Designing a minibinder against a DUF4174 domain

The starting design is a 64-residue minibinder that lays two helices and a C-terminal loop against a DUF4174 domain-containing protein from Mariniflexile.

Target sequence: MCYLKTLLFFLFFFNINTIIAQDMDAHKWKNRVLLVLSDDDNNLIFKNQINEFKAHEKELKDRKLIVYQISKEGYAIGLNQVSNWQKTTKTYKIYKKDKKSSFEIILIGLDGGEKLRQSDFITSEALFRVIDVMPMRRSELKNK

Starting binder: MSEYEIKIALRDLELFKLYEKYEKKIIELALNGNDEKAEELMEEMLKEWEEIVKKYGIEADYFD

Folding the sequences together gives this model.
């Protein structure tokens, strides 16, 4: 146990892309996170997915969802592709697991845990059904 | 590690196993539009969650 904690500490010091890890920790117990990953920002499935979420932006906000758009060359927070892209190759490498797919979407819950991962387009309605069954979302709805 | 901390770790292990038993199936049902069954399984999981919390006497945050 002591050796493992020491090893993890050293690995943290050598991690050049700690800003992304801190951003995800900052969302814990505040926001649910959607990671939308593609092999480039001109990917058709990716564009369709972002447009689907744009059509439901108020419903995403009501569920405390923050969207990360992630490509091999960087990431941006939010649904607007024109602003705040951060250049990095690390985010895509950290989160993309299906090497054969050009697209992945990941839902991270309030507890920071991965709830959903798929390589196909998801409708907002299907996404909302998954979120709306969760215990904290049920509690949020009672307090409205 | 204190006895209190050990008790929390054991509770958390049981809660993690409970979520492993239910969570994937509940998410799959919700994805596929089977909302009634997804809600039924969530209610079952929450009842077992309450039993585990009661067993240890220490309140816990939901995994969500």
């Amino acid at each position: 146990m002591c050796y493992l904690k020491t090893l993890l500490f050293f690995l943290f010091f050598f991690n050049i892309n700690t800003i992304i890890a801190q951003d995800m920790d900052a969302h814990k117990w505040k926001n649910r996170v959607l990671l939308v990953l593609s092999d480039d920002d001109n990917n058709l499935i990716f564009k369709n997915q972002i447009n689907e979420f744009k059509a439901h932006e108020k419903e995403l906000k009501d569920r405390k969802l923050i969207v990360y758009q992630i490509s091999k060359e960087g990431y941006a927070i939010g649904l607007n592709q024109v602003s705040n892209w951060q250049k990095t190759t690390k985010t895509y490498k950290i989160y993309k697991k299906d090497k054969k797919s050009s697209f992945e979407i990941i839902l991270i819950g309030l507890d920071g845990g991965e709830k959903l991962r798929q390589s196909d387009f998801i409708t907002s309605e299907a996404l909302f059904r998954v979120i709306d069954v969760m215990p904290m979302r049920r509690s949020e709805l009672k307090n409205k | 590690m204190s006895e209190y901390e050990i008790k929390i770790a054991l509770r958390d292990l049981e809660l993690f196993k409970l979520y492993e038993k239910y969570e994937k199936k509940i998410i799959e049902l919700a994805l596929n539009g089977n909302d009634e069954k997804a809600e039924e399984l969530m209610e079952e999981m929450l009842k077992e969650w309450e039993e585990i919390v009661k067993k240890y006497g220490i309140e816990a945050d939901y995994f969500d």

All structures and outcomes here are computed, so each change in binding is a prediction rather than a measurement.

On the binder's first helix, I26, I27, A30 and L31 cover a largely nonpolar target patch that includes L116, A126, V130, V133 and M134. Binder E23 forms a salt bridge with target K115, and the backbone at positions 30 and 31 hydrogen-bonds to target R129. On the second helix, D35 lies against target R129, M42 and L46 meet target P135, and E43 pairs with target R138. In the loop, Y62 also rests on P135, while the terminal D64 forms a salt bridge with target R32 and hydrogen-bonds to the backbone of target L110, D111, M136 and R137.

Edited positions always belong to the binder, and residues numbered above 100 to the target. Each mutant is made from the best design so far and compared with it.

1. E to D at position 39 comes out ahead in the prediction. On the second helix, E39 only grazes V133 and R138, whereas D39 forms a salt bridge with R138. The charge is the same, so the shorter side chain probably places its carboxylate better. Binder M42 also gains contact with R138, D61 with target W29, and D64 with L110. The edit is carried forward.

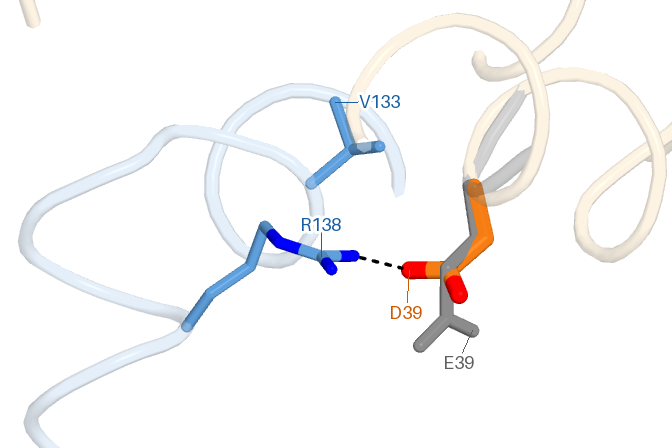
E to D at position 39 near target V133 and R138, with the old binder laid onto the new pose; close-ups show old side chains in gray, new ones in orange and target residues in blue. Each close-up shows one of several predicted models, with close polar atoms joined by dashes; the discussion ignores those that don't recur across predictions.

2. Y to F at position 19 with I to A at position 27 ranks far lower. The mutant cannot be placed on the target with confidence. Y19 only brushes K115, but I27 fills the space against K115, V130 and M134, which alanine is too small to do. That is the likelier cause, although the lost tyrosine hydroxyl may matter too.

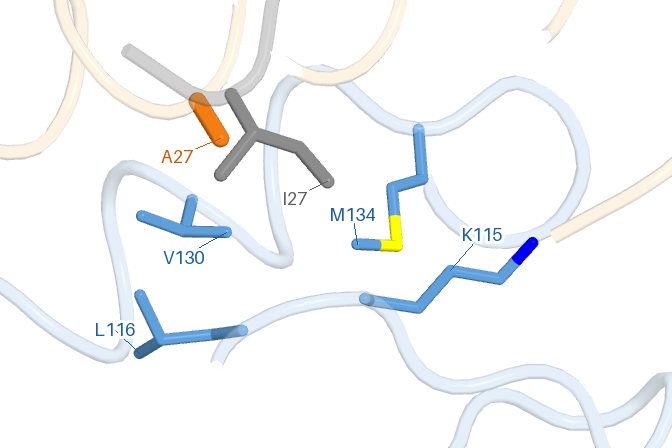
I to A at position 27, with target K115, L116, V130 and M134.

3. E to S at position 43, F to L at position 63 and D to N at position 64 are together expected to reduce affinity sharply. S43 loses the salt bridge to R138. N64 keeps backbone bonds to L110 and D111 but loses the salt bridge to target R32 and the bonds to M136 and R137. Position 63 makes little contact either way. Removing acids that face arginines plausibly explains the drop.

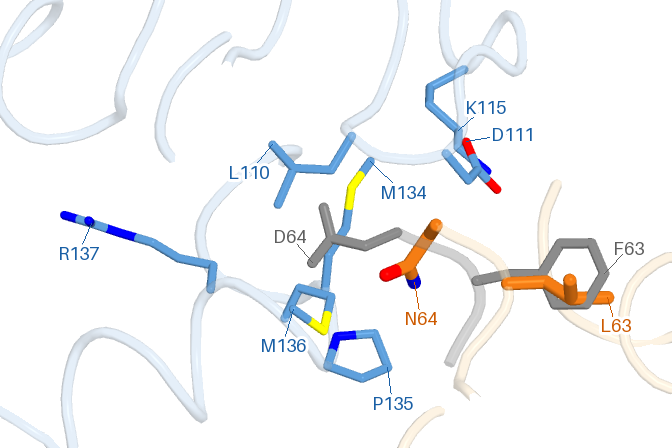
D to N at position 64 and F to L at position 63, with target L110, D111, K115 and M134 through R137.

4. A to M at position 9, L to I at position 13 and D to E at position 39 put the mutant behind in the prediction. Positions 9 and 13 have no lasting contact with the target. E39 does reach R138 here, though D64 loses its contact with L110. The result agrees with the earlier preference for aspartate, but the presence of a salt bridge cannot explain it, and the other edits may contribute.

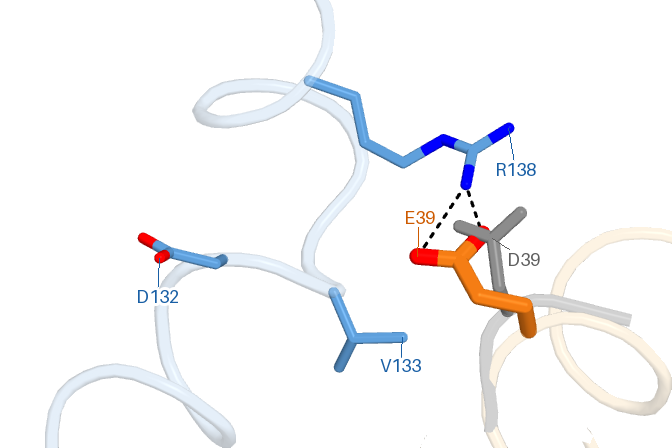
D to E at position 39, with target D132, V133 and R138.

5. D to T at position 35 with D to K at position 61 ranks higher. T35 still lies against R129 but gives up the salt bridge that D35 makes in the best design so far. In the loop, K61 rests on target W29, as D61 does. A lysine can interact favorably with an aromatic ring, but the contacts do not show why the pair helps. Both edits are kept.

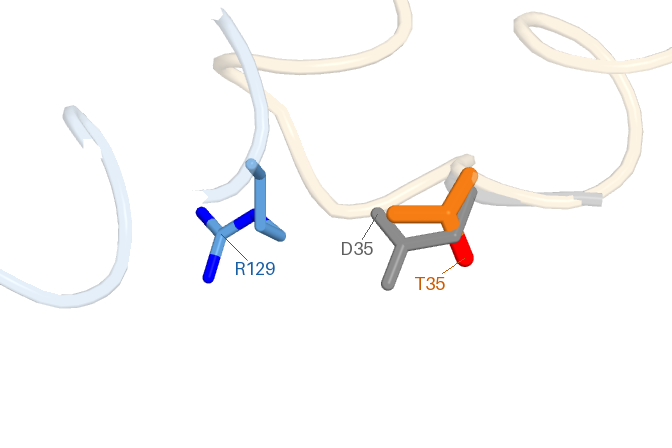
D to T at position 35, beside target R129.

6. E to Q at position 23, A to L at position 38 and E to K at position 43 come out far behind in the prediction. Q23 loses the salt bridge to K115, and K43, now carrying the same charge as R138, leaves the interface. L38 gains contact with V133, but I27 parts from M134, and M42 and D64 part from P135. Charge repulsion and a shifted fit are both plausible causes.

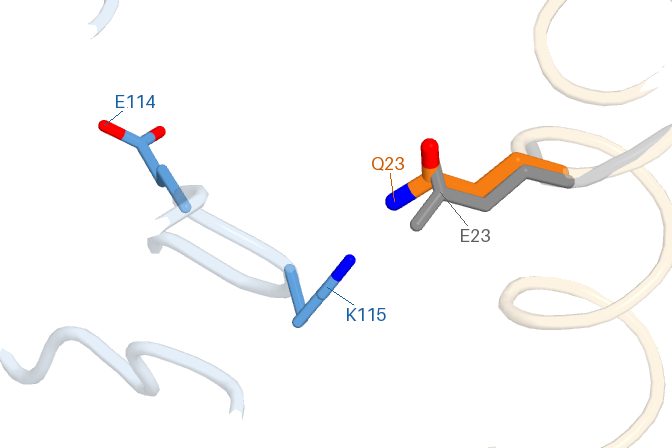
E to Q at position 23 near target E114 and K115, with the old binder laid onto the new pose.

7. I to M at position 27, E to Q at position 43 and D to F at position 64 rank much lower. M27 retains only M134 of the isoleucine's partners, and Q43 hardly reaches R138. F64 leans on P135, with the aspartate's whole polar network gone. A new backbone hydrogen bond from F63 to K115 comes with the loss of the E23 salt bridge. With several anchors disturbed, no single edit can be blamed.

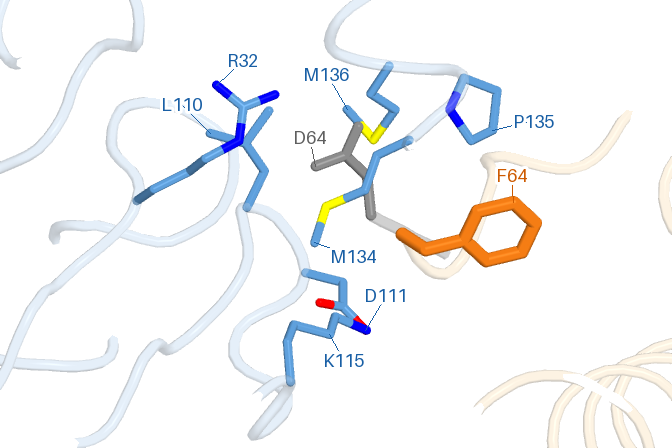
D to F at position 64, with target R32, L110, D111, K115, M134, P135 and M136.

8. A to L at position 38, on its own, is expected to reduce affinity greatly. Leucine, like alanine, only skims V133, while I27 loses M134, T35 loses R129 and D39 loses its salt bridge to R138. The larger side chain seems to disturb how both helices sit. This edit could therefore account for much of the drop in mutant 6.

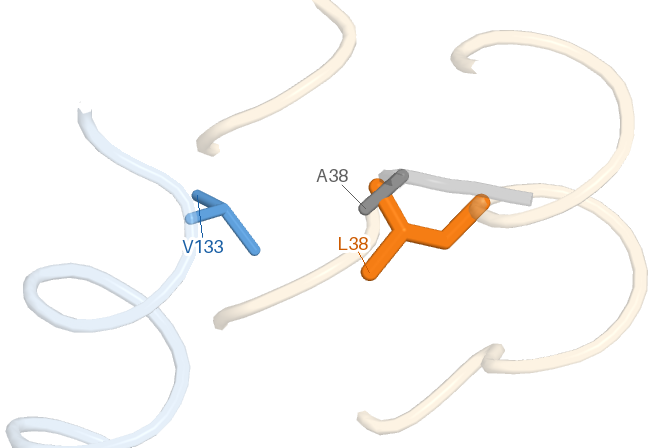
A to L at position 38, near target V133.

9. With A to R at position 30, the design falls far behind in the prediction. No reliable bound arrangement emerges. A30 nestles against R129 and V130, with its backbone hydrogen-bonded to R129. Arginine probably lacks room there, and it also brings a positive charge next to that of R129.

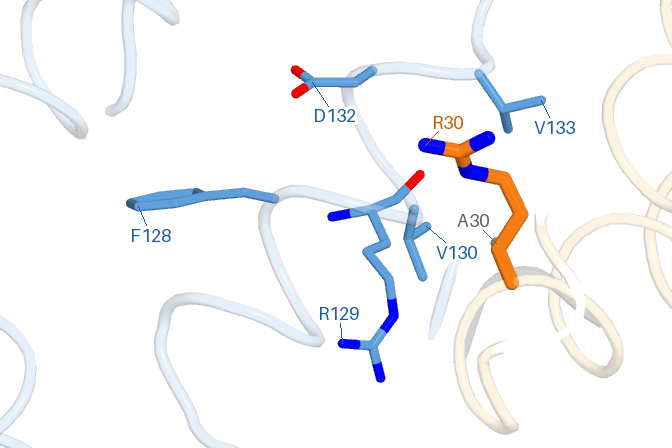
A to R at position 30, laid onto the earlier design's pose, with target F128, R129, V130, D132 and V133.

10. A to T at position 30, T to S at position 35 and K to F at position 61 rank far lower. T30 keeps the alanine's contacts and F61 stays on target W29, but S35, lacking threonine's methyl group, scarcely meets R129. D64 loses its contact with P135 and its hydrogen bond to M136. These modest changes do not fully explain so large a drop, though branching at position 30 may strain a close fit.

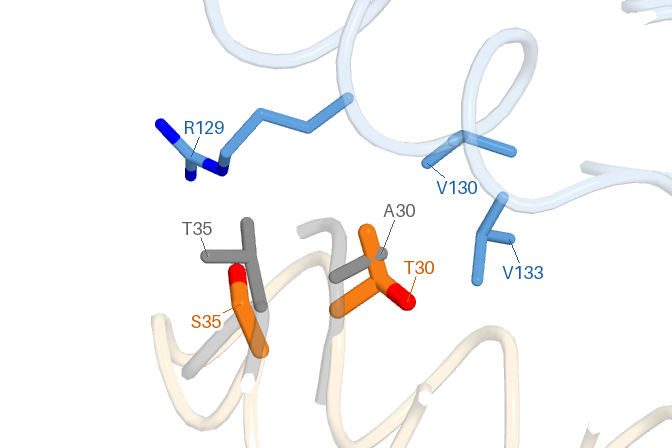
A to T at position 30 and T to S at position 35, with target R129, V130 and V133.

11. A to L at position 38 with F to P at position 63 comes out a long way behind in the prediction. P63 gains contact with P135 and a backbone hydrogen bond with M136, and binder A30, L38 and M45 also gain contacts. Yet I27 again loses M134, T35 again loses R129, and the E43 salt bridge breaks. The losses resemble those from L38 alone, so the proline's own effect is unclear.

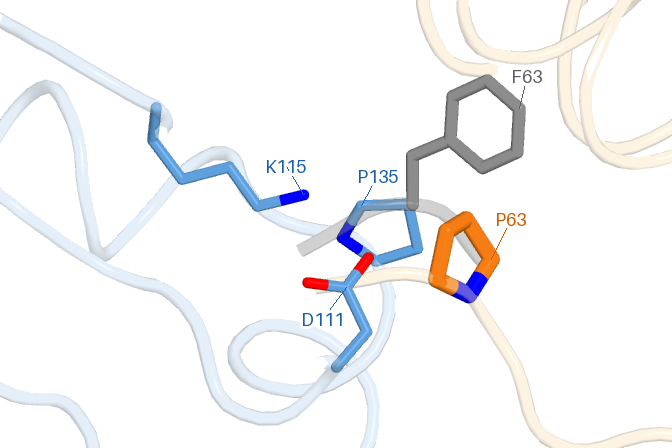
F to P at position 63, with target D111, K115 and P135.

12. I to K at position 8, E to Q at position 23 and L to W at position 31 are expected to enhance affinity. Position 8 lies away from the target, and Q23 gives up the salt bridge to K115. W31 keeps the leucine's contacts with L116 and V130 and the backbone bond to R129, and extends to Q118, I122 and A126. The broad indole ring covering this mostly nonpolar surface is the likeliest source of the gain. All three edits go forward.

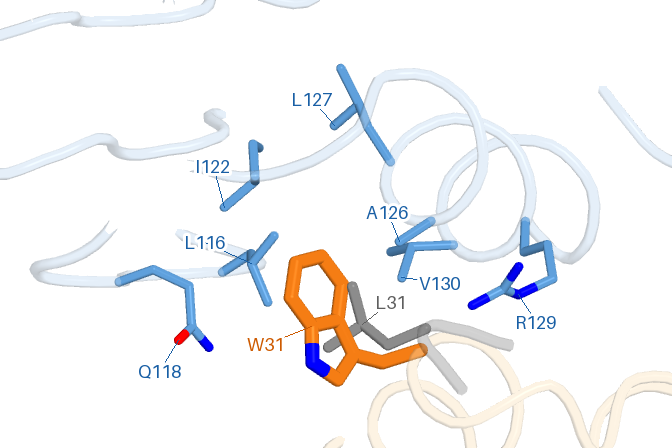
L to W at position 31, with target L116, Q118, I122, A126, L127, R129 and V130.

13. Y to E at position 4, Q to E at position 23 and W to L at position 31 rank lower. E23 recovers its salt bridge to K115, but L31 no longer reaches Q118, I122 or A126. Position 4 stays clear of the target. This suggests that the tryptophan's coverage is worth more than the salt bridge, although no mutant changes position 31 alone.

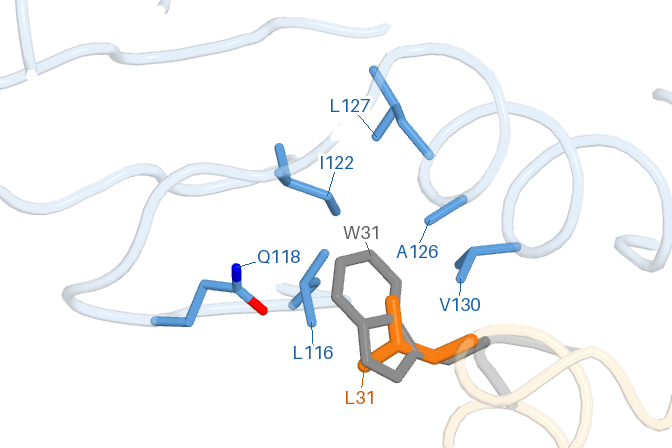
W to L at position 31, with target L116, Q118, I122, A126, L127 and V130.

14. Y to L at position 62 leaves predicted affinity about the same. Both loop side chains rest on P135, so a nonpolar contact seems sufficient, without a ring or hydroxyl. The best design so far retains Y62.

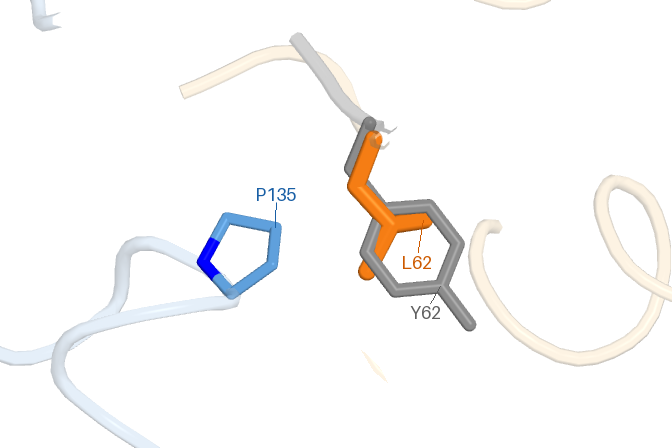
Y to L at position 62, beside target P135.

15. A to I at position 30, M to G at position 42 and E to N at position 43 are expected to reduce affinity steeply. The complex can no longer be modelled with confidence. Isoleucine adds bulk beside V130, glycine removes the side chain that spans V133, P135 and R138, and asparagine cannot form a salt bridge with R138. Glycine also tends to destabilize helices. Any of these could be responsible.

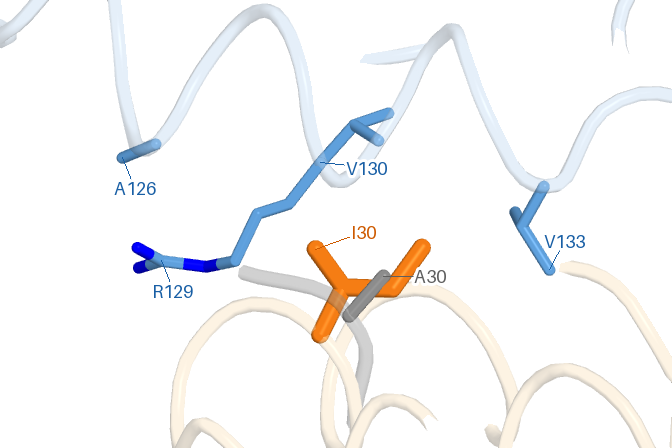
A to I at position 30, laid onto the earlier design's pose, with target A126, R129, V130 and V133.

16. N to L at position 32 ranks about level with the best design so far. Either side chain, on the binder's first helix, makes only glancing contact with R129, so added hydrophobicity probably has little to act on. The edit is not kept.

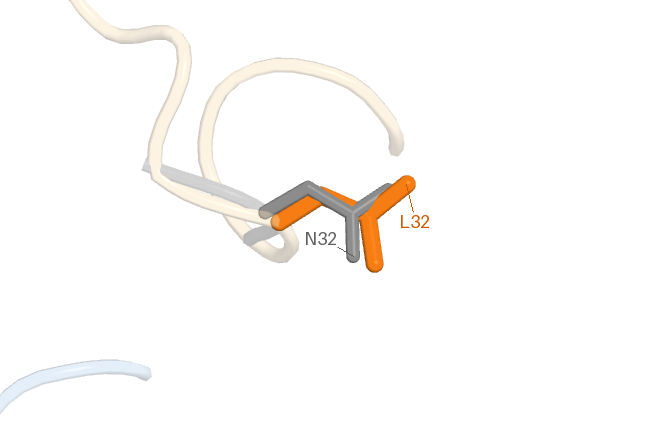
N to L at position 32, with no target residue close enough to be drawn.

17. A to L at position 30 with E to Q at position 43 ends up far behind in the prediction. The binder finds no dependable placement. Leucine probably crowds the spot where A30 meets V130, and glutamine removes the charge that pairs with R138. The two effects cannot be separated.

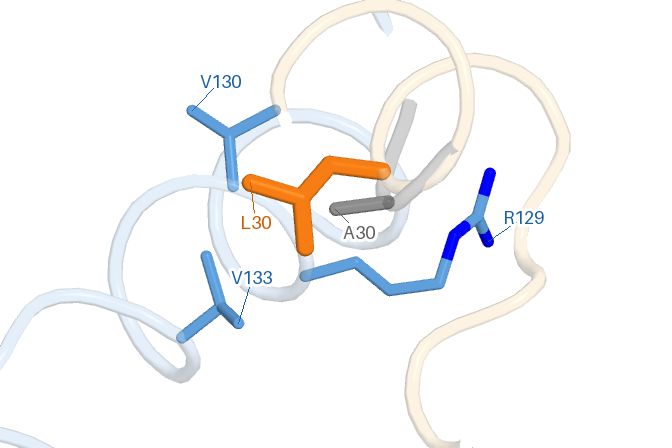
A to L at position 30, laid onto the earlier design's pose, with target R129, V130 and V133.

18. A to V at position 30 with D to S at position 64 ranks much lower. Again the bound position is uncertain. Valine puts a branched side chain against V130, while serine lacks the charge and reach that aspartate offers target R32 and the nearby backbone. Either could unseat the binder.

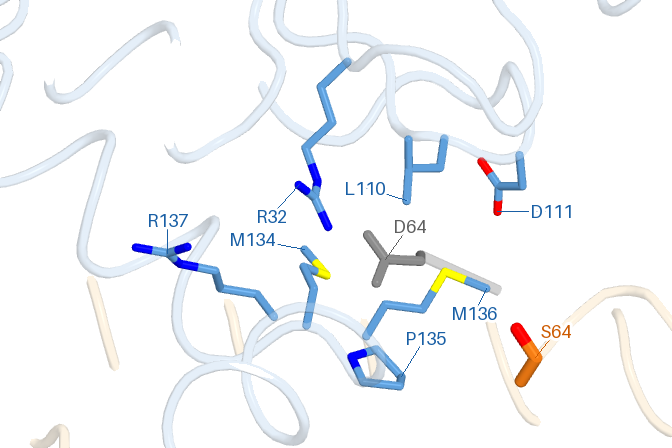
D to S at position 64, laid onto the earlier design's pose, with target R32, L110, D111 and M134 through R137.

19. A to E at position 30 with W to L at position 31 is expected to reduce affinity by a large margin. E30 keeps its backbone bond and lies against R129, V130 and V133, but forms no salt bridge. L31 loses the tryptophan's wider coverage and the backbone bond to R129, and T35 also parts from R129. The drop exceeds that of mutant 13, which also has L31, hinting that glutamate fits poorly at position 30.

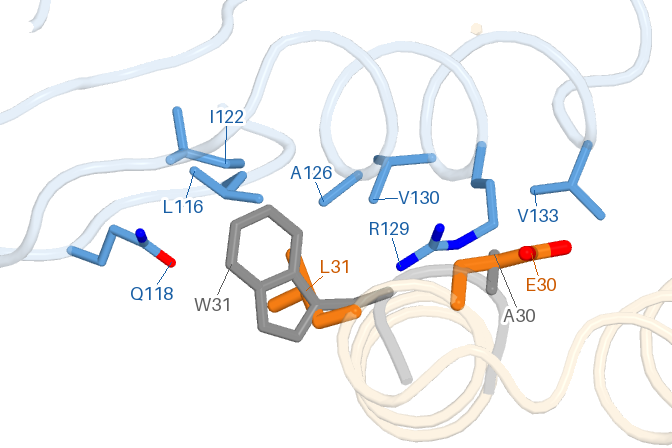
W to L at position 31 and A to E at position 30, with target L116, Q118, I122, A126, R129, V130 and V133.

The best design overall is mutant 12, which carries K8, Q23, W31, T35, D39 and K61. It ranks far higher than the starting design, and its predicted interface is confident. In that interface, binder Y19 also hydrogen-bonds to K115.

Final binder: MSEYEIKKALRDLELFKLYEKYQKKIIELAWNGNTEKADELMEEMLKEWEEIVKKYGIEAKYFD

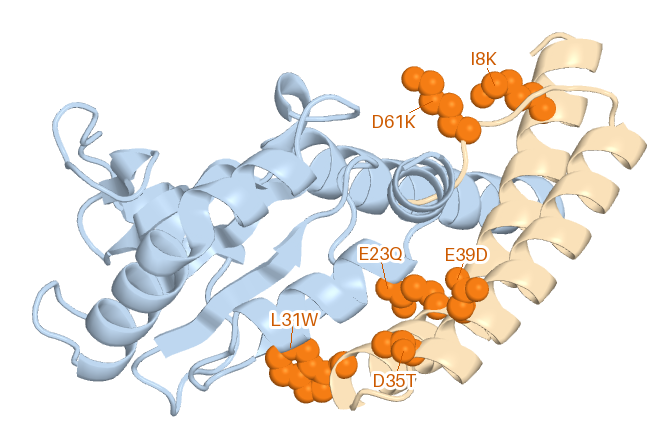
The final complex, with the target in pale blue, the binder in pale orange and side chains that differ from the start as orange spheres.

For this target, the predictions favor nonpolar packing flanked by acids that meet its arginines. On the first helix, they favor isoleucine at position 27 against V130 and M134, alanine at 30, and tryptophan at 31 reaching toward I122 and A126. On the second, they favor aspartate at 39 and glutamate at 43 facing R138, with M42 across V133 and P135. In the loop, D64 engages target R32 and the surrounding backbone, and tyrosine or leucine serves at 62. T35 and K61 are favored as a pair, while salt bridges from positions 23 and 35 appear dispensable.

The predictions argue against enlarging A30 or A38: every mutant that does so falls far behind, including single edits to arginine at 30 and leucine at 38. They also disfavor replacing I27, E43 or D64, though those positions are only ever changed alongside others.